# Reading the interface between a minibinder and GldH

The surface that this binder covers on GldH, a gliding motility lipoprotein from Sphingobacteriaceae, is a stretch of beta strands and their neighbouring loops. It mixes hydrophobic side chains, charged groups and exposed backbone. The 63-residue minibinder meets it with an extended N-terminal loop and a body of three helices.

Target sequence: MGIKWTTLLGIFLMTSGALSCTDTAVLDQNVAITDRAWRYEDQPQLTAHITDITRPYNIYLNLRHTPGYKYSNVFILLHQRLPNGRDTTERFELELAEPDGRWLGRSTGSVYTHQQLIKEAIRLPDTGNYVFTLEQNMRENPLLEITDVGIRIEPAE

Starting binder sequence: MERFDGYDASLLRNGEVSEEELEELVAEYEELARENAGTRDARRYRRWYEAFKSELERRRRAQ

Computed backbone of the complex, before any changes:
Amino acid sequence: MGIKWTTLLGIFLMTSGALSCTDTAVLDQNVAITDRAWRYEDQPQLTAHITDITRPYNIYLNLRHTPGYKYSNVFILLHQRLPNGRDTTERFELELAEPDGRWLGRSTGSVYTHQQLIKEAIRLPDTGNYVFTLEQNMRENPLLEITDVGIRIEPAE
Amino acid sequence: MERFDGYDASLLRNGEVSEEELEELVAEYEELARENAGTRDARRYRRWYEAFKSELERRRRAQ
Repeated sequence: MGIKWTTLLGIFLMTSGALSCTDTAVLDQNVAITDRAWRYEDQPQLTAHITDITRPYNIYLNLRHTPGYKYSNVFILLHQRLPNGRDTTERFELELAEPDGRWLGRSTGSVYTHQQLIKEAIRLPDTGNYVFTLEQNMRENPLLEITDVGIRIEPAE
Repeated sequence: MERFDGYDASLLRNGEVSEEELEELVAEYEELARENAGTRDARRYRRWYEAFKSELERRRRAQ
């Protein structure tokens, strides 16, 4: 009797934990920056394949940097090629630190990780491939201590 | 293509900013907050303005 009770409790806890670990993203990828030195000509590309345009989406910029990153902010150009071939470009400023220098990102090992919402609950016009190109937009070139940049896209709830 | 300066993340932490430089930062962020009023960036610029102004006032009290 006690063994069956304990076994059922253990199974319940394991299944509850598993059910809480789902990810709905259609894209969540990062591209490593060579030598932690992000040059103007190094413009990582990421592609989202969109099959459902009946729902809105959230878009995030991903960025990882070392504690040695010099600035509290970063300007990024987001170039986007739509499935119909149209190109758009938008500039975003990401806040990475408080005025006192505390990093806003998650500290994981040797880096701080940011995932910041840049477009909320937007409707995508067409199914197909959306090609995103990321370009650093700072006067410093190369931009030192950036380790990864990327995009997350998920259905908005 | 217009490119932008970064804001040094260690300025207040390291104490490397002179009083004159701090006065310039206060003025710069006040202007940024005013120029961007009504946008989501205005609140961030005002926070930075207030942090620099608070540090400047703290230094002046210590003199």

All structures and binding effects described here are computed predictions rather than measurements. Each variant is compared with the baseline, the best design up to that point. Mutations always refer to the binder, and target residues are marked as such.

## 1. Asp5Asn/Ala9Arg

Asp5Asn/Ala9Arg leaves predicted binding about the same. Neutral Asn5 gives up the salt bridge to target Arg139, while the long Arg9 side chain hydrogen-bonds to the backbone of target Pro67 and Gly101. Binder Arg13 and Tyr45 lose hydrogen bonds, so gains and losses may cancel. The starting design remains the baseline.

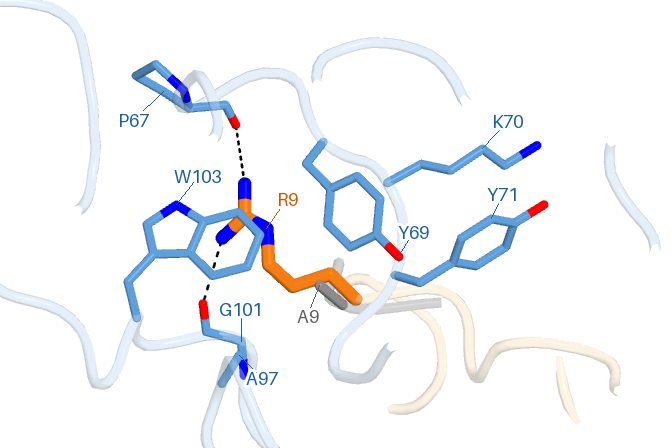
Ala9Arg near target Pro67, Tyr71, Gly101 and Trp103, with the old side chain gray, the new one orange and target residues blue. Throughout, dashed lines are the polar contacts of just the one model drawn; only those that persist from model to model count as bonds in the text.

## 2. Arg3Lys/Phe4Tyr

Arg3Lys/Phe4Tyr makes no appreciable difference to predicted binding and is not kept. In the baseline, binder Arg3 forms a salt bridge with target Glu135, and binder Phe4 rests against target Phe75 and Arg91. The mutations preserve charge and aromatic character, but the variant cannot be placed reliably, so whether those contacts survive is unknown.

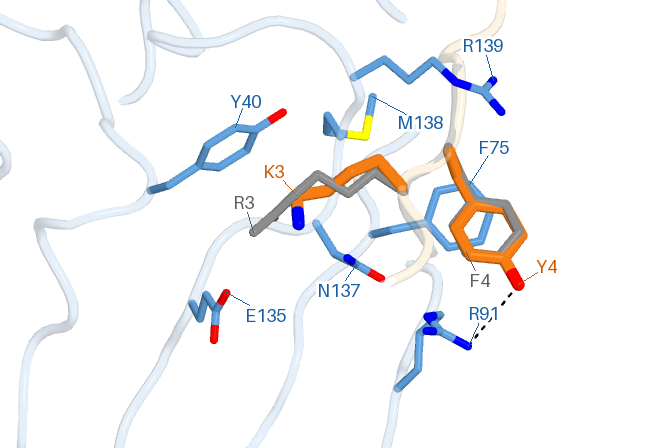
Arg3Lys/Phe4Tyr with target Tyr40, Phe75, Arg91 and Glu135.

## 3. Met1Ile/Arg13Gly

With Met1Ile/Arg13Gly, predicted binding is essentially unchanged, and the baseline stands. Binder Met1 originally touches target Leu77, and binder Arg13 hydrogen-bonds to the backbone of target Gly101. Glycine has no side chain to make that bond, hinting that it is dispensable, although the variant's position on the target is uncertain.

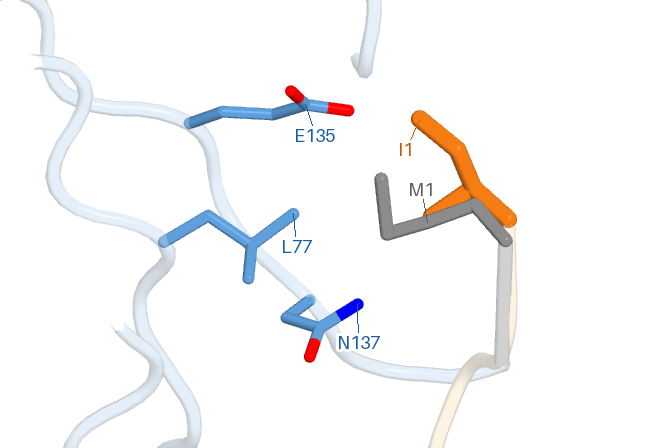
Met1Ile beside target Leu77, Glu135 and Asn137.

## 4. Tyr45Phe/Trp48Lys

Tyr45Phe/Trp48Lys brings a large predicted gain and becomes the baseline. Before the change, binder Trp48 lies against target Ser72, Glu98 and Pro99 and hydrogen-bonds to target Glu95. Lys48 instead forms salt bridges with target Glu93 and Glu95. Phe45, lacking the hydroxyl, trades a hydrogen bond to target Glu93 for packing.

A flexible, positive side chain plausibly suits these acidic residues better than a bulky ring, though neither mutation is tested alone. Contacts also adjust elsewhere: the backbone of binder Glu2 gains a hydrogen bond to target Arg91, and that of binder Ala9 switches from target Lys70 to Ser72.

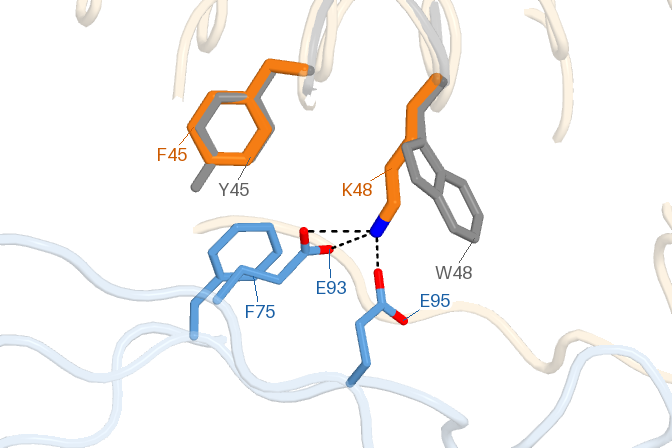
Tyr45Phe/Trp48Lys with target Phe75, Glu93 and Glu95, the old binder superimposed on the new pose.

## 5. Arg3Ile/Phe4Trp

Arg3Ile/Phe4Trp is predicted to diminish binding greatly. Besides pairing with target Glu135, binder Arg3 nestles among target Tyr40, Asn137, Met138 and Arg139. Isoleucine has neither its charge nor its reach, and tryptophan may crowd target Phe75 and Arg91. No dependable model of the complex is available to check either idea.

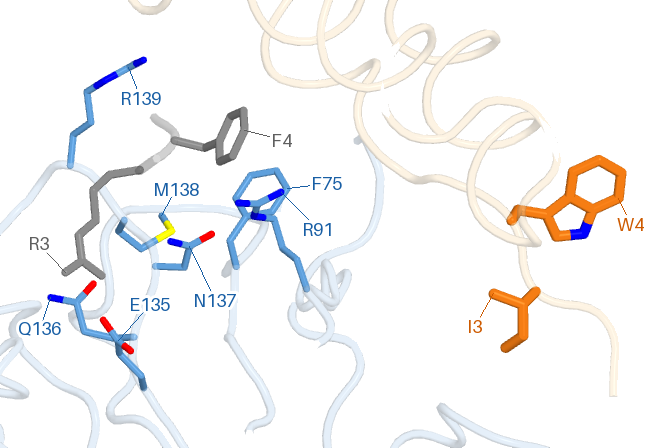
Arg3Ile/Phe4Trp overlaid on the baseline pose, near target Phe75, Arg91, Glu135 and Arg139.

## 6. Met1Thr/Ala9Pro

Met1Thr/Ala9Pro gives a large predicted loss. The shorter Thr1 only grazes target Leu77, where methionine packs. Pro9 still touches target Pro99, but its backbone hydrogen bond to target Ser72 is gone, consistent with proline having no amide hydrogen to donate. Binder Glu2 also loses its bond to target Arg91, so both ends of this segment may suffer.

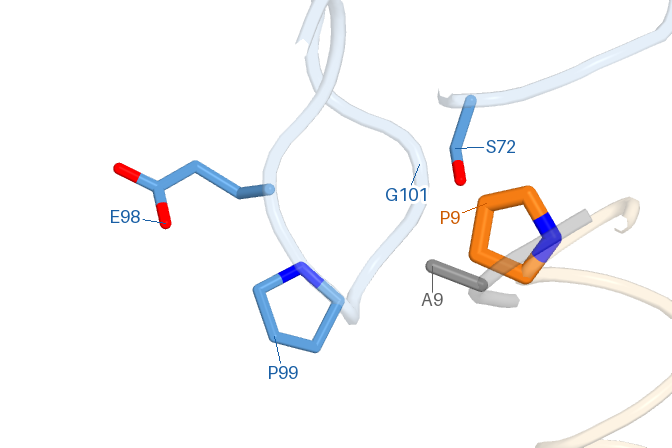
Ala9Pro beside target Ser72, Glu98, Pro99 and Gly101.

## 7. Arg3Gln/Tyr7His

For Arg3Gln/Tyr7His, the predicted loss is large. Glutamine is polar but cannot form a salt bridge with target Glu135. Binder Tyr7 lies against target Ser72 and Asn73 and hydrogen-bonds to target Glu95, a span that the smaller histidine may not cover. These are inferences from the baseline, because the variant's placement is unresolved.

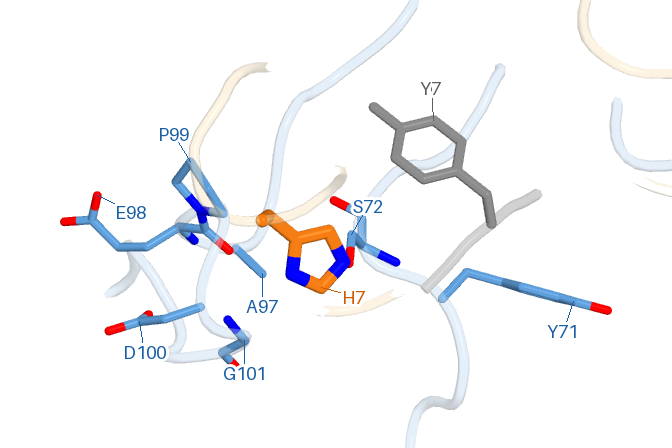
Tyr7His overlaid on the baseline pose, with target Tyr71, Ser72, Glu98 and Pro99.

## 8. Met1Phe/Phe4Leu

Met1Phe/Phe4Leu is predicted to boost binding, and both mutations join Tyr45Phe/Trp48Lys in the baseline. Phe1 keeps the contact with target Leu77 and extends across target Thr89 and Arg91. Leu4 preserves the packing against target Phe75 and Arg91, along with the backbone hydrogen bonds to target Asn137 and Arg139.

The broader contact at position 1 is a plausible source of the gain, which comes even though binder Tyr29 loses contact with target Phe75. A better fit for leucine could also contribute.

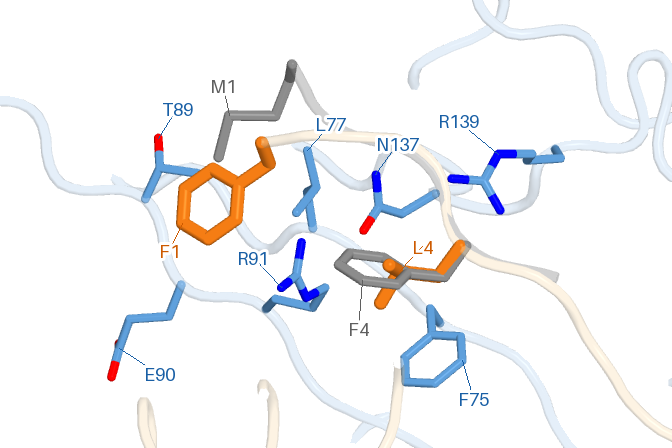
Met1Phe/Phe4Leu against target Phe75, Leu77, Thr89 and Arg91.

## 9. Arg3Trp/Phe45His

Arg3Trp/Phe45His is predicted to diminish binding sharply. Tryptophan offers ample packing surface but no charge for target Glu135, and histidine puts a smaller, more polar ring where binder Phe45 meets target Glu93. With no trustworthy arrangement for the variant, the contacts cannot show which change matters more.

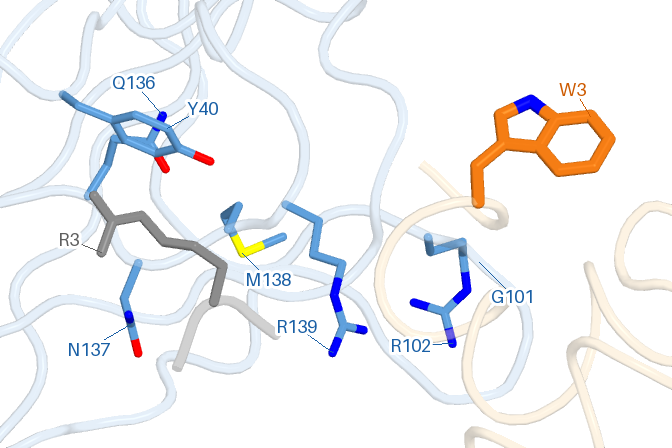
Arg3Trp overlaid on the baseline pose, near target Tyr40, Asn137, Met138 and Arg139.

## 10. Arg3Tyr/Arg40Gln

Arg3Tyr/Arg40Gln produces a large predicted loss. Each mutation removes a positive charge that has an acidic partner: target Glu135 for binder Arg3, and target Glu120 for binder Arg40. Lost charge pairing is a reasonable explanation, although the new complex is too uncertain to inspect.

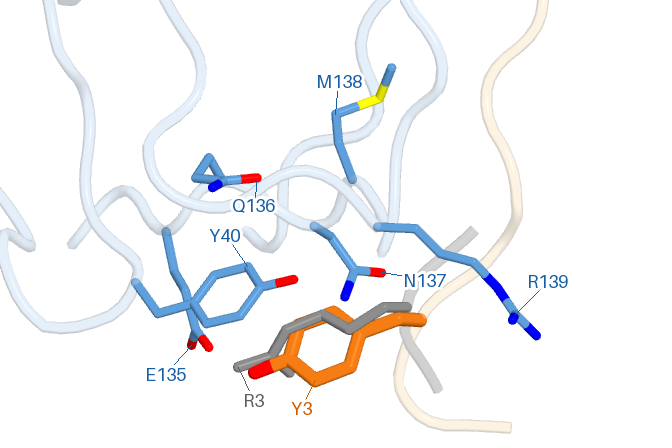
Arg3Tyr with target Tyr40, Glu135, Met138 and Arg139.

## 11. Leu32Ile/Arg44Asn

Leu32Ile/Arg44Asn is predicted to diminish binding substantially. Ile32 touches target Phe75 just as leucine does. Asn44, however, scarcely reaches target Glu93, whereas arginine forms salt bridges with target Glu93 and Glu95. The contacts point to position 44, though a beta-branched isoleucine could also strain the binder's second helix.

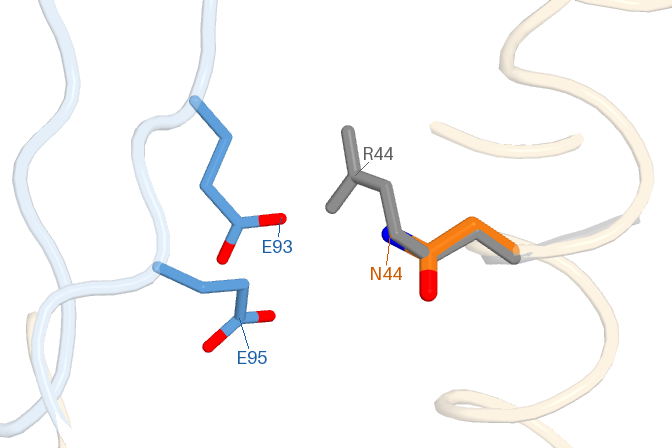
Arg44Asn opposite target Glu93 and Glu95.

## 12. Gly6Ser/Asp8Glu

Gly6Ser/Asp8Glu leads to a large predicted loss. The original residues hardly meet the target, while both replacements contact target Tyr71 and Ser6 hydrogen-bonds to target Asn73. Between them, however, binder Tyr7 loses its packing against target Ser72 and its backbone bond to target Asn73. Glycine may permit a loop shape that is worth more than the added contacts.

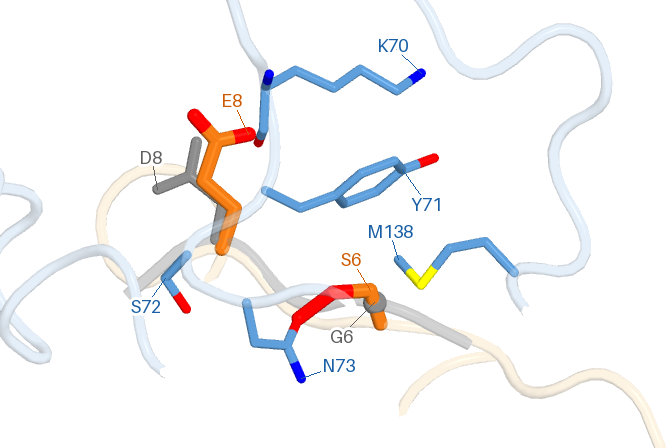
Gly6Ser/Asp8Glu alongside target Lys70, Tyr71, Ser72 and Asn73.

## 13. Arg44Tyr/Phe45Lys

With Arg44Tyr/Phe45Lys comes a large predicted loss. Tyr44 lies against target Glu93 and Glu95 without the former salt bridges, and Lys45 only brushes target Glu93. The binder shifts, loosening the contacts of its Tyr7 and Ala9. Moving the positive charge one residue along a helix turns it about 100 degrees, which probably explains why lysine cannot stand in.

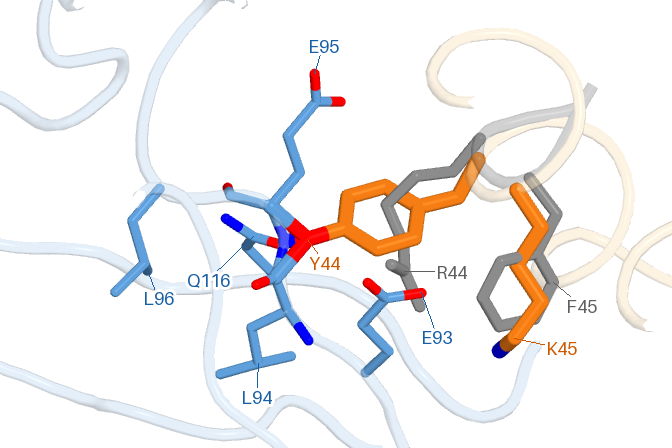
Arg44Tyr/Phe45Lys near target Glu93 and Glu95, the old binder superimposed on the new pose.

## 14. Glu28Leu/Glu35Trp

Glu28Leu/Glu35Trp is predicted to diminish binding. Binder position 28 makes only glancing contact with target Phe75 before and after. The clearer change is at binder Glu35, whose salt bridge to target Arg91 disappears while tryptophan finds no lasting partner. The added hydrophobic bulk seems to offer little in exchange.

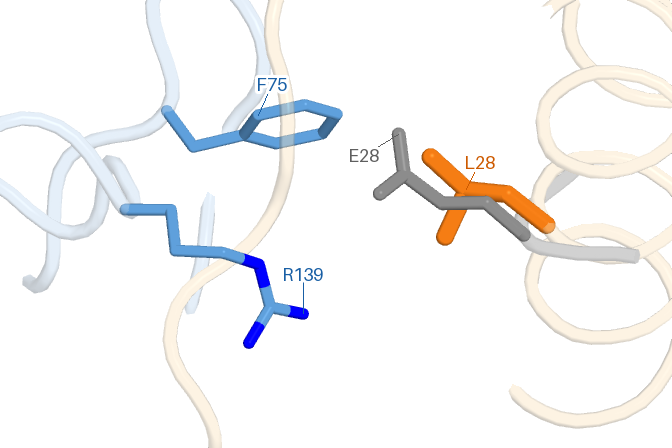
Glu28Leu near target Phe75 and Arg139.

## 15. Phe1Tyr/Glu35Ala

The result of Phe1Tyr/Glu35Ala is a predicted loss. Tyr1 retains the ring's packing and adds a hydrogen bond to the backbone of target Thr89. Ala35 cannot pair with target Arg91, and binder Asp5 stops packing against target Arg139. The missing salt bridge may outweigh the new bond, so tyrosine itself is not necessarily at fault.

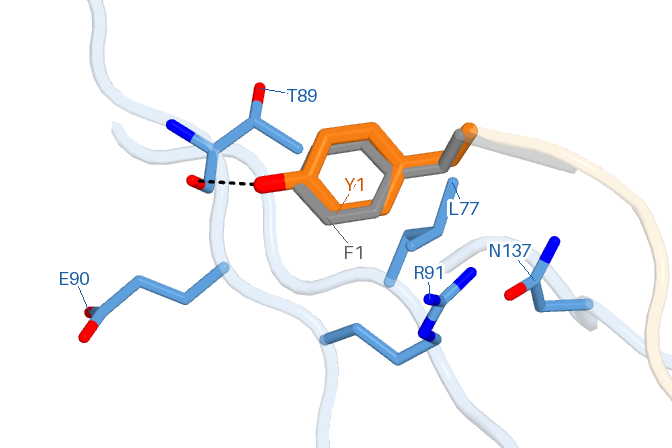
Phe1Tyr against target Leu77, Thr89 and Arg91.

## 16. Glu35Gln/Arg44His

Glu35Gln/Arg44His yields a predicted loss. Both positions keep their partners: Gln35 hydrogen-bonds to target Arg91, and His44 hydrogen-bonds to target Glu93 while touching target Glu95. The salt bridges are gone, however, suggesting that largely neutral polar groups are an incomplete substitute for charge here.

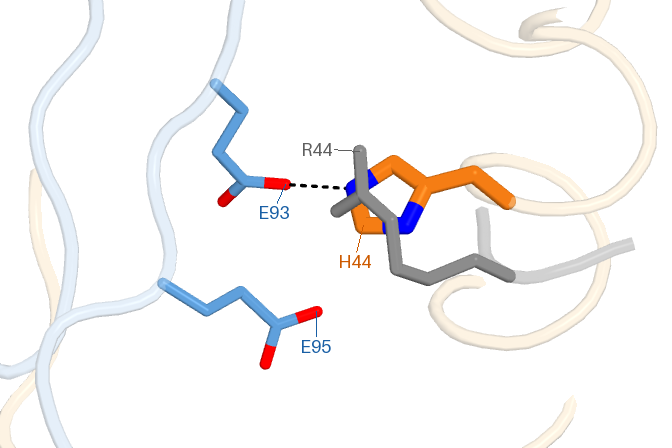
Arg44His facing target Glu93 and Glu95.

## 17. Glu2Ser/Tyr7Phe

Glu2Ser/Tyr7Phe is predicted to diminish binding severely. In the baseline, binder Glu2 bonds through its backbone to target Arg91 and Asn137, and binder Tyr7 uses backbone bonds and packing at target Ser72 and Asn73. The replacements could in principle do the same, and the variant has no reliable modelled position, so the contacts leave this loss unexplained.

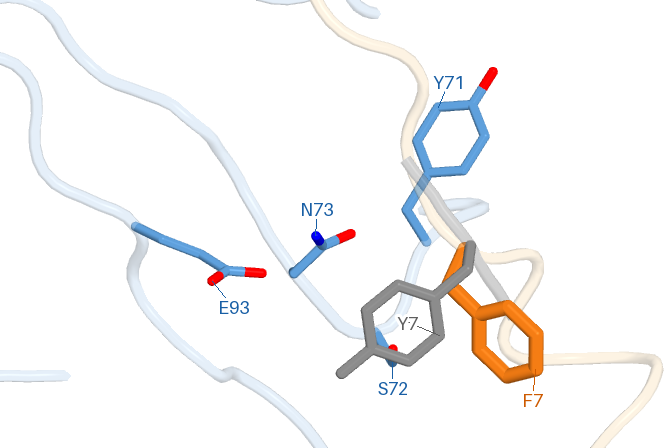
Tyr7Phe with target Tyr71, Ser72, Asn73 and Glu93.

## 18. Arg40Lys/Lys48Tyr

Arg40Lys/Lys48Tyr carries a large predicted loss. Lys40 keeps its charge but not the salt bridge to target Glu120, perhaps because lysine is shorter than arginine. Tyr48 leaves target Glu93 and Glu95 for target Ser72 and Pro99, much like the original tryptophan. Several contacts of binder Ala9 and Arg13 also revert to the starting pattern, supporting the idea that a ring at position 48 encourages a less favorable fit.

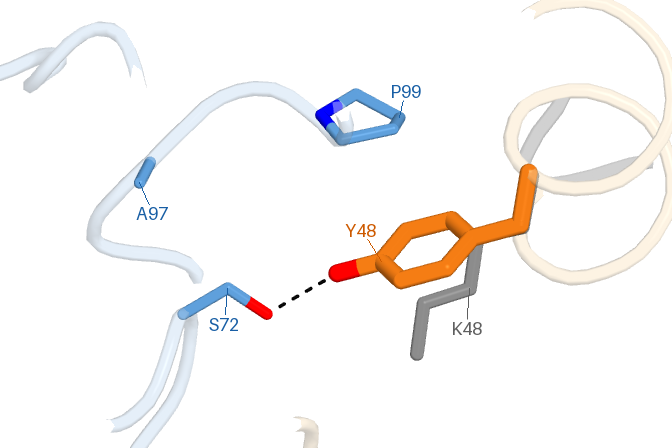
Lys48Tyr near target Ser72, Ala97 and Pro99, the old binder superimposed on the new pose.

## 19. Tyr7Ser/Lys48Gln

Tyr7Ser/Lys48Gln is predicted to diminish binding greatly. Serine removes the ring beside target Ser72 and Asn73, and glutamine removes the charge paired with target Glu93 and Glu95. Either could be costly, but the variant cannot be positioned well enough to see what remains.

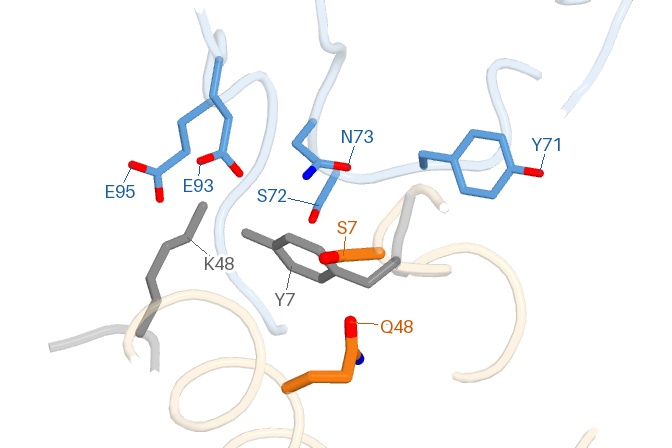
Tyr7Ser/Lys48Gln with target Ser72, Asn73, Glu93 and Glu95.

## The final design and the target's preferences

The best design is variant 8, which carries Met1Phe/Phe4Leu/Tyr45Phe/Trp48Lys. It shows a large predicted gain over the start, and its interface is modelled with confidence.

Final binder sequence: FERLDGYDASLLRNGEVSEEELEELVAEYEELARENAGTRDARRFRRKYEAFKSELERRRRAQ

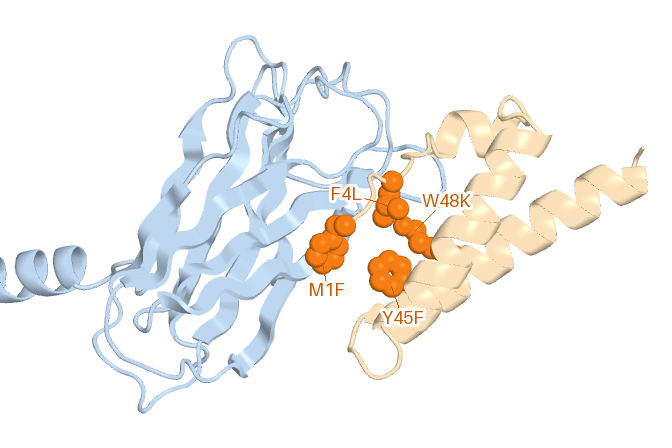
The whole final complex, with the target pale blue, the binder pale orange and the side chains that differ from the start as orange spheres.

The predictions favor long, charged side chains placed directly opposite their partners. Binder Arg44 and Lys48 meet target Glu93 and Glu95, with binder Phe45 packed alongside. Binder Arg40 pairs with target Glu120, and binder Glu35 with target Arg91.

In the binder's N-terminal loop, they favor an aromatic ring at position 1 over target Leu77, Thr89 and Arg91, together with leucine at position 4 against target Phe75. Gly6 and Tyr7 appear worth preserving, as do the loop's backbone bonds to target Ser72, Asn73, Asn137 and Arg139. Position 3 seems to need a positive charge, since only the variant with lysine replaces arginine without a predicted loss, and even its placement is uncertain.

Because every variant changes two residues, these preferences for single positions remain inferences. On balance, the predictions argue against neutralizing the salt bridges at binder positions 3, 35, 40, 44 and 48, putting rings at 44 or 48, introducing proline at 9, or adding loop contacts at the expense of existing backbone hydrogen bonds.